Side-chain choices for a minibinder against spermidine N(1)-acetyltransferase

This site on spermidine N(1)-acetyltransferase from Actinomycetes posed a mixed chemical problem. An acidic, proline-containing loop led into a helix that was mostly nonpolar at its start and charged further along. The binder, a 64-residue miniprotein facing the site with two helices, had to accommodate both greasy surface and charges that are costly to take out of water.

Target sequence: MTPAGLTLVTPRLRMRPLRSADAERLHVHWNDPGVRRYLFDDEPVPTPLVLAIIERSDRDFAVHGYGLWTLTARGTATGELLGVSGLRRIDHGIELVCSVADRHRGEGLAVEACRAVLKYAFGTLGLDRVIAEIDAGNRESVRLAERLDMVRTRAEADATGLVRFEATAPWTGRDEAAIRRT

Starting binder: SETDEEIAARYLKELAEHFAERRKEAIEDAGKVSPEQHKANLEKFDRLNIKYAIFIIKRMLLGQ

Co-folded model of the target and the binder:
């Protein structure tokens, strides 16, 4: 299985592995103020950093079967870049990441993309656990983790201001029966 | 094909060139801000170069 053949499809999204041809679009996307604020500590993202992220993702797909996907609208081959979502390895596990362009926030695209990534992670790859480390002040990402049925694993933010969420196998996504028990 | 070390070295060099250019621009504009702000701008670029160099090292050499 090659990285080029690993496309995820949702009702509204086509998700394709990052490619070097995406560098210019990703540079624009990651420098969008709403995106950059929490992903890059609101600092300008230089091109070499974008290239390193793409290269890491390409190697992750080849070695691990996961990486980062571009998000575009279904039905277009060259459609607008709506965001990025996927998985990356960090010191203490495999982390879910996601960013949606500011003008498309509030449309549920992040939830839709991240559910596809988690379904792939647990169903296809057989991962046991996926984490998210989120700046405590990033309310949208905290709500996203909750909508993904991820469980907060620390009561308070750590010394760097991050809270942690986890999804573990078996992951069911949204479970309306569990919500009604309260 | 390039090793992970060779790729990392290339991106670290490009990163350093990026911040050298940003420092050059700040030096050219030094008279447009206070001396304290000028110093802070240069220190910020040095910190970002280190921060992003660590990011590249983690991604390319540590698999993170």
């Amino acid at each position: 299985m090659t990285p080029a053949g690993l496309t995820l499809v949702t009702p509204r999204l086509r998700m394709r592995p990052l490619r070097s041809a995406d560098a210019e679009r990703l540079h624009v996307h990651w420098n969008d103020p709403g995106v950059r604020r929490y992903l890059f500590d609101d600092e300008p993202v230089p091109t070499p950093l974008v290239l390193a992220i793409i290269e890491r993702s390409d190697r992750d797909f080849a070695v691990h079967g996961y990486g980062l996907w571009t998000l575009t609208a279904r039905g277009t081959a060259t459609g607008e870049l709506l965001g990025v979502s996927g998985l990356r390895r960090i010191d203490h596990g495999i982390e879910l990441v996601c960013s949606v362009a500011d003008r498309h926030r509030g449309e549920g695209l992040a939830v839709e993309a991240c559910r596809a990534v988690l379904k792939y992670a647990f169903g296809t790859l057989g991962l046991d656990r996926v984490i998210a480390e989120i700046d405590a002040g990033n309310r949208e990402s905290v709500r996203l983790a909750e909508r993904l049925d991820m469980v907060r694993t620390r009561a308070e933010a750590d010394a760097t201001g991050l809270v942690r969420f986890e999804a573990t196998a078996p992951w069911t996504g949204r479970d309306e029966a569990a919500i009604r028990r309260t | 094909s390039e090793t992970d070390e060779e790729i990392a070295a290339r991106y670290l060099k490009e990163l350093a060139e990026h911040f050298a250019e940003r420092r050059k621009e700040a030096i050219e504009d030094a008279g447009k801000v206070s001396p304290e702000q000028h110093k802070a701008n240069l220190e910020k670029f040095d910190r970002l170069n280190i921060k992003y160099a660590i990011f590249i090292i983690k991604r390319m050499l540590l698999g993170q």

All structures and binding outcomes here were computed, not measured. Each trial was compared with the best design up to that point, called the template.

Trial 1. L15P+M60L gave a poorer predicted binder. In the template, binder L15 lay against target P48 and binder M60 against target E55, but the variant could not be placed reliably. Proline may have disrupted the first helix, although the effects of the two swaps could not be separated.

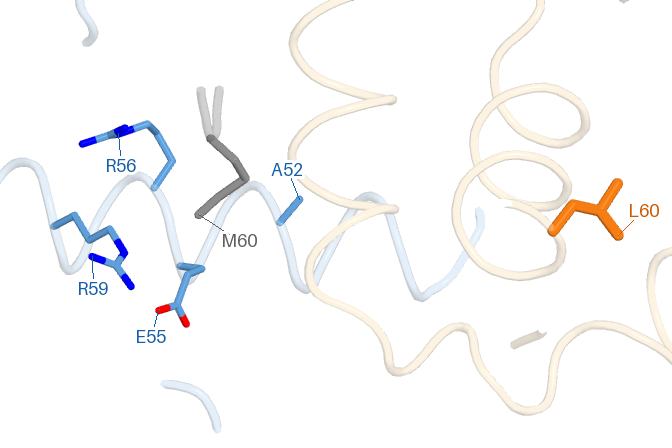
M60L laid onto the template's pose near target A52, E55, R56 and R59, with the old side chain gray, the new one orange and target residues blue. Here and below, any dashes link polar atoms that lie close in one sampled model; the text follows the consensus of the predictions, so the two can differ.

Trial 2. With L15E+K51Y, predicted affinity decreased. The swaps put a charge where leucine had touched target P48 and removed the lysine that had formed a salt bridge with target D41. Either could have been costly, and no dependable binding geometry emerged to tell them apart.

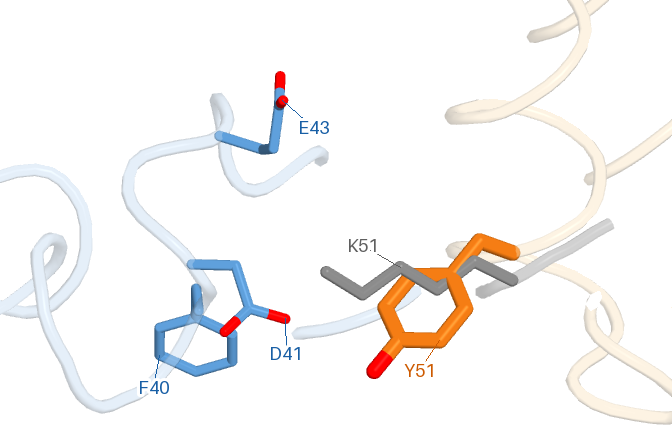
K51Y laid onto the template's pose near target F40, D41 and E43.

Trial 3. D4E+L15F was expected to hurt binding. It lengthened the acid paired with target R59 and enlarged the side chain beside target P48. Both swaps preserved chemical class, which suggested a problem of fit, but the modelled complex was too uncertain to confirm one.

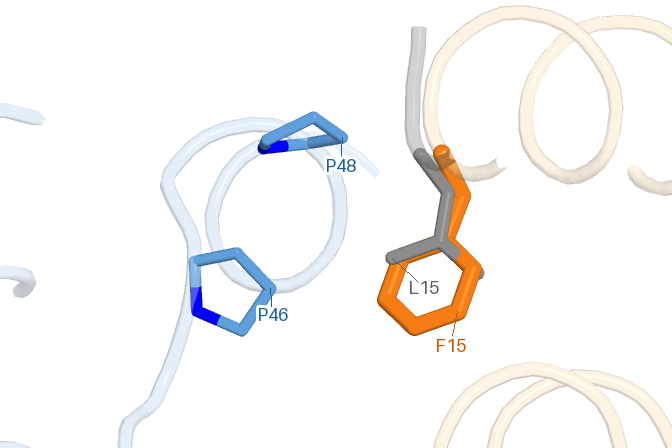
L15F beside target P46 and P48.

Trial 4. L15Y+I56K was predicted to diminish binding. Binder L15 and I56 had covered target P48 and L49, respectively. A bulky phenol and a charged amine plausibly suited that nonpolar patch less well, though the variant's position on the target remained unresolved.

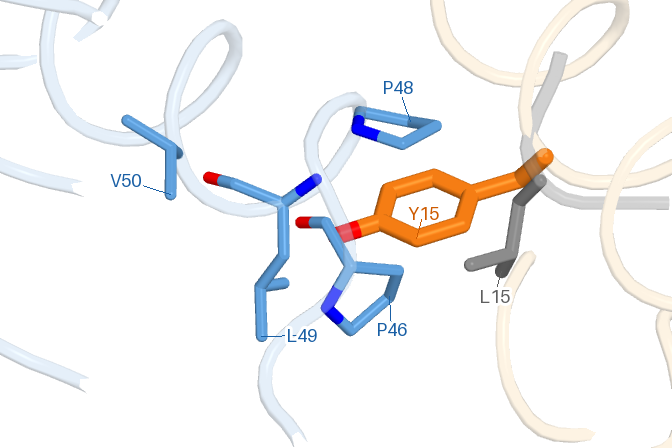
L15Y laid onto the template's pose near target P46, P48, L49 and V50.

Trial 5. Y11L made a far better predicted binder and became the template. The tyrosine, on the first helix, had rested against target L51, A52 and E55. Leucine kept L51 and A52 and exchanged E55 for P48, so a compact aliphatic group apparently fitted the nonpolar start of the target helix better. Binder I56 also reached target P48 as binder E14 left it, and binder R59 met target A52.

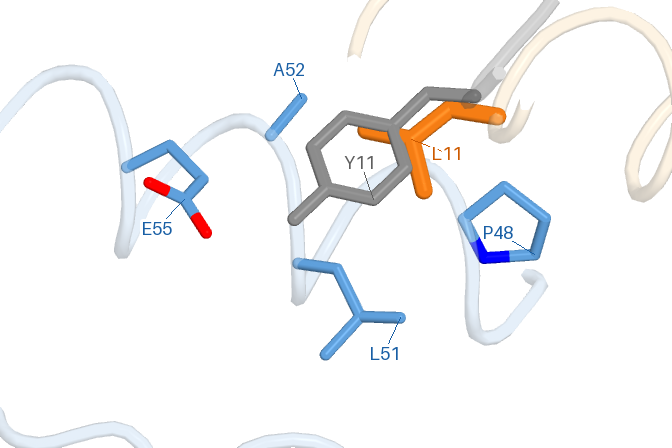
Y11L among target P48, L51, A52 and E55.

Trial 6. R59V increased predicted affinity and was carried forward. The binder's arginine had touched target A52 and R56, with a backbone hydrogen bond to R56, but sat near the like-charged target R88. Valine lay against target E55 and R56 and made a backbone hydrogen bond to target R59. Relief of repulsion was a likely contributor, although the whole binder also shifted. Binder E14, L15 and H18 gained contacts with the target's prolines, while binder D4 lost its salt bridge and I7 left target E55.

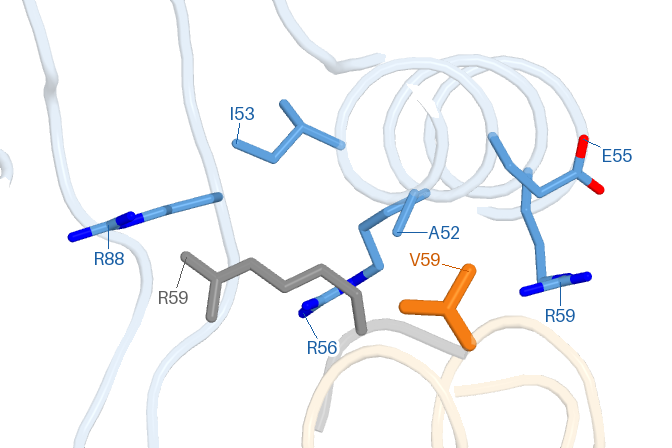
Binder R59V near target A52, E55, R56, R59 and R88.

Trial 7. F55Y left predicted affinity about the same, so F55 stayed. Either ring, projecting from the second helix, covered target L49, A52, I53 and R56. The added hydroxyl seemed tolerated but found no new partner.

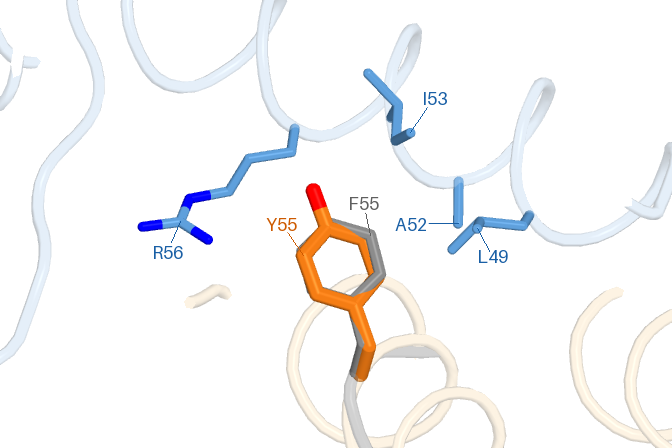
F55Y against target L49, A52, I53 and R56.

Trial 8. E25I+A40K made little difference to predicted binding and was not kept. Neither binder position had a lasting contact with the target before or after. The salt bridge from binder D4 to target R59 returned without evident net benefit.

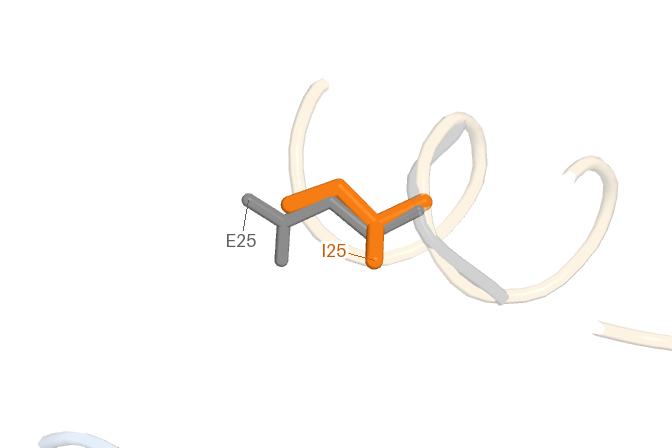
E25I, with no target residue near enough to be drawn.

Trial 9. Y52F sharply decreased predicted affinity. Both rings sat against target P46 and L49, so the contacts did not explain the loss. Binder Y52 had hydrogen-bonded to the backbone of target P44 in the starting design, hinting at a role for the hydroxyl, but that bond was not seen in this template.

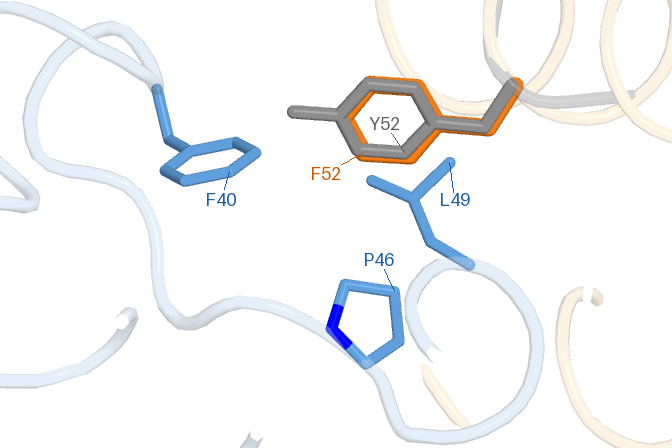
Y52F near target F40, P46 and L49.

Trial 10. L11W+K44N produced a poorer predicted binder. Binder L11 by then touched only target P48, and tryptophan added L51, A52 and a hydrogen bond to E55. Asparagine, however, gave up the lysine's salt bridge to target E43 and hydrogen bond to the backbone of target D41. The binder also shifted, breaking its R22 salt bridge to target E43 and bringing its E2 near the like-charged target E55. Losses at the loop may have outweighed gains at the helix, but neither swap was tested alone.

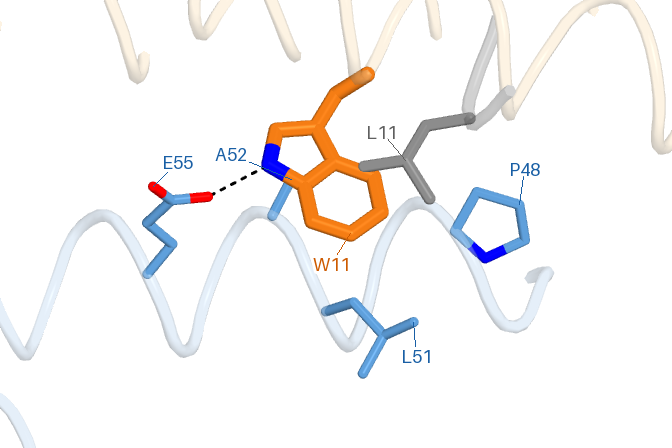
L11W among target P48, L51, A52 and E55.

Trial 11. L15E alone was predicted to diminish binding greatly. Leucine had covered target P46 and P48, and with glutamate no trustworthy complex was obtained. Proline rings offer a carboxylate nothing to replace the water it sheds, which probably explained the penalty.

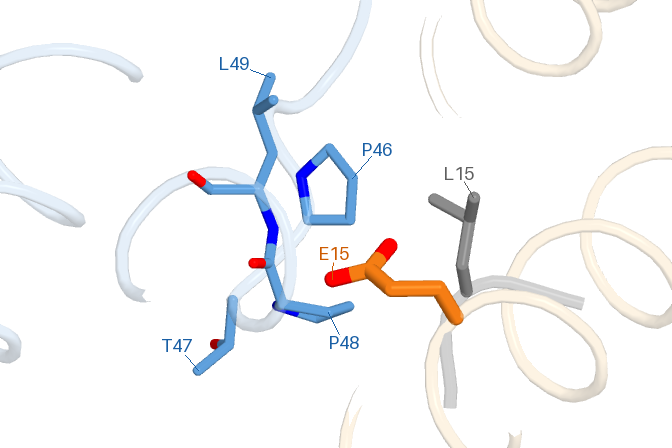
L15E laid onto the template's pose near target P46, T47, P48 and L49.

Trial 12. K44H gave a far poorer predicted binder. Histidine still touched target D41 and E43, but made neither the lysine's hydrogen bond to the D41 backbone nor its salt bridge to E43. Binder R47 and L48 also lost hold of target D41. Like asparagine, histidine is shorter than lysine and largely neutral, so the acidic loop seemed to need reach and positive charge here.

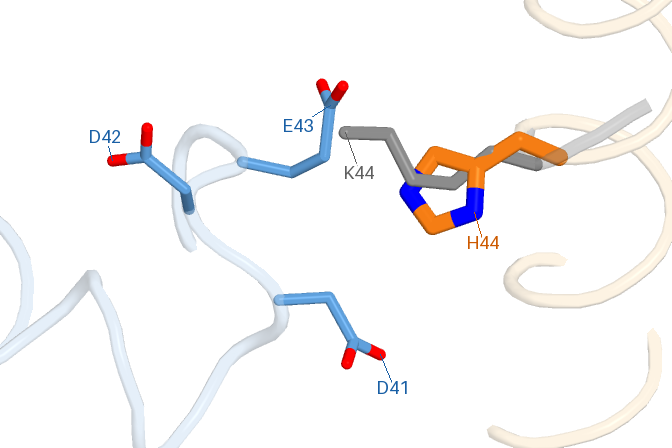
K44H beside target D41, D42 and E43.

Trial 13. F45L+M60Y was predicted to boost binding, and both swaps entered the template. Binder position 45 touched target E43 before and after, while tyrosine kept methionine's contact with target E55 and added A52. Binder D4 regained its salt bridge to target R59, whereas binder H18 left target P44 and binder I56 left target P48. Wider coverage of the target helix may have helped, but the gain belonged to the pair.

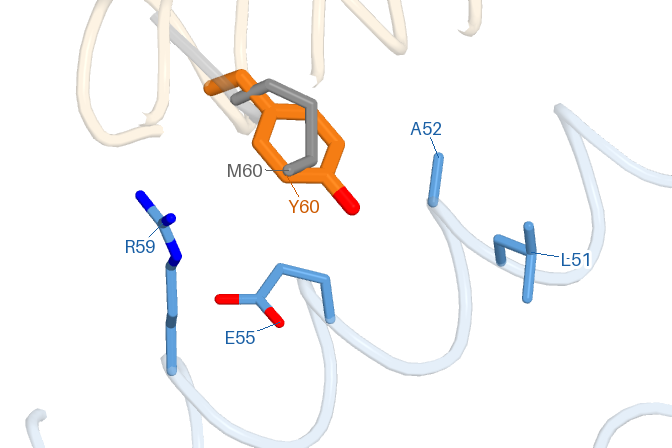
M60Y near target L51, A52, E55 and R59.

Trial 14. With K58E, predicted affinity was essentially unchanged, and the template stood. Neither side chain engaged the target consistently, which presumably let this second-helix position tolerate a charge reversal.

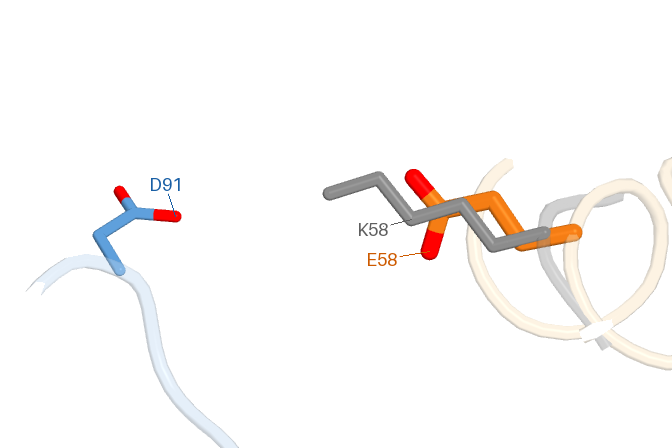
K58E with target D91.

Trial 15. L15F alone decreased predicted affinity. Phenylalanine touched target P46 and P48 just as leucine had, but binder Y52 lost contact with P46. The larger ring may have crowded that tyrosine, suggesting that size mattered at position 15 as well as hydrophobicity.

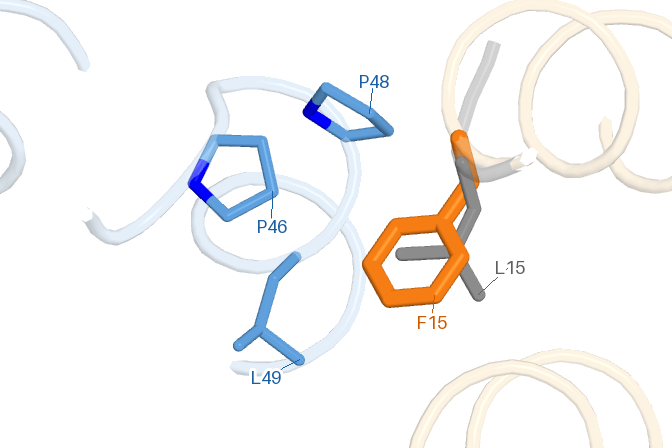
L15F beside target P46, P48 and L49.

Trial 16. L48I was about neutral for predicted binding and was not adopted. Both isomers lay against target D41 and E43. Binder K51 replaced binder R47 as the salt-bridge partner of D41, perhaps an even trade, while binder K44 added contact with D41 and binder L15 left target P46.

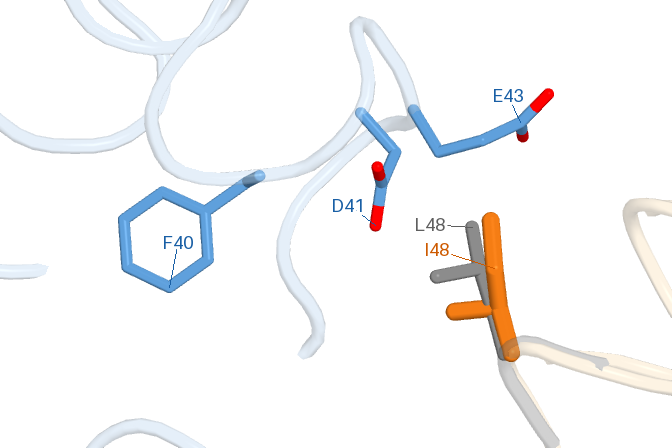
L48I near target F40, D41 and E43.

Trial 17. R22E was expected to hurt binding. The arginine had reached from the first helix to pair with target E43 and lean on P44, whereas glutamate held neither and was probably repelled by the acidic loop. Binder E14, L15 and K44 also lost contacts. Gains by binder Y52, to the backbone of target P44, and binder I56, to target P48, apparently did not compensate.

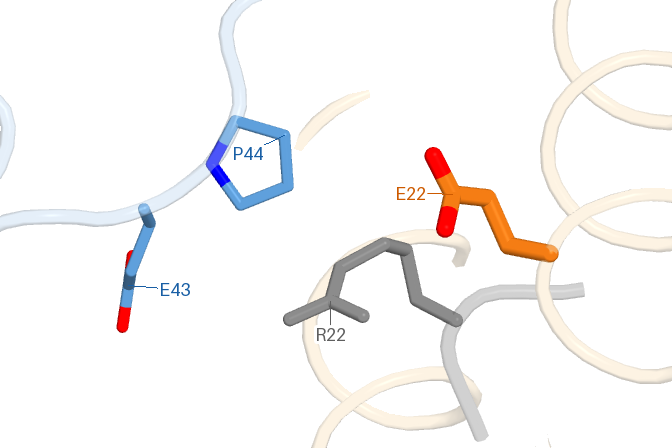
R22E beside target E43 and P44.

Trial 18. R22E+F55W caused a large decrease in predicted affinity. The salt bridge to target E43 was lost again, and although tryptophan covered the same target residues as phenylalanine, the binder moved. Its L11 left target P48, its L15 left target P46, and its K44 lost the hydrogen bond to target D41. The drop exceeded that of R22E alone, so the indole's bulk probably added a cost, at least in this combination.

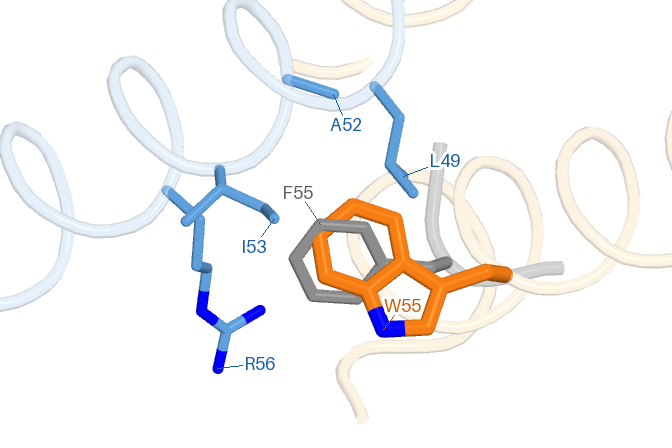
F55W against target L49, A52, I53 and R56.

The best design overall came from trial 13 and carried Y11L+F45L+R59V+M60Y. It was a far better predicted binder than the start, with a confidently modelled interface.

Final binder: SETDEEIAARLLKELAEHFAERRKEAIEDAGKVSPEQHKANLEKLDRLNIKYAIFIIKVYLLGQ

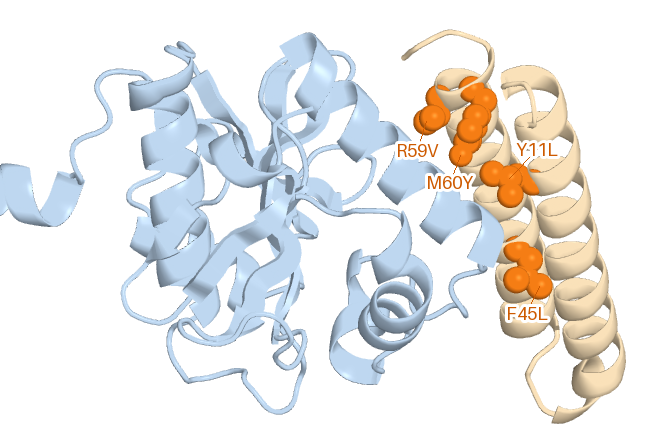
The final complex, with the target pale blue, the binder pale orange and side chains that differ from the start as orange spheres.

Over the target's nonpolar patch, the predictions favored moderately sized hydrophobic side chains: binder L11 on target P48 and L51, and binder L15 on target P46 and P48. They preferred tyrosine to phenylalanine at binder position 52, while either served at 55. Near the charged end of the target helix they favored valine over arginine at binder position 59, and tyrosine at 60 when accompanied by leucine at 45.

At the acidic loop, the predictions favored long cationic side chains, with binder R22 paired to target E43 and binder K44 reaching the backbone of target D41. Leucine or isoleucine suited binder position 48. The binder changes they argued against were an acid at 15 or 22, an aromatic ring at 11 or 15, a shorter neutral residue at 44, loss of the hydroxyl at 52, and probably tryptophan at 55 or a positive charge near target R88.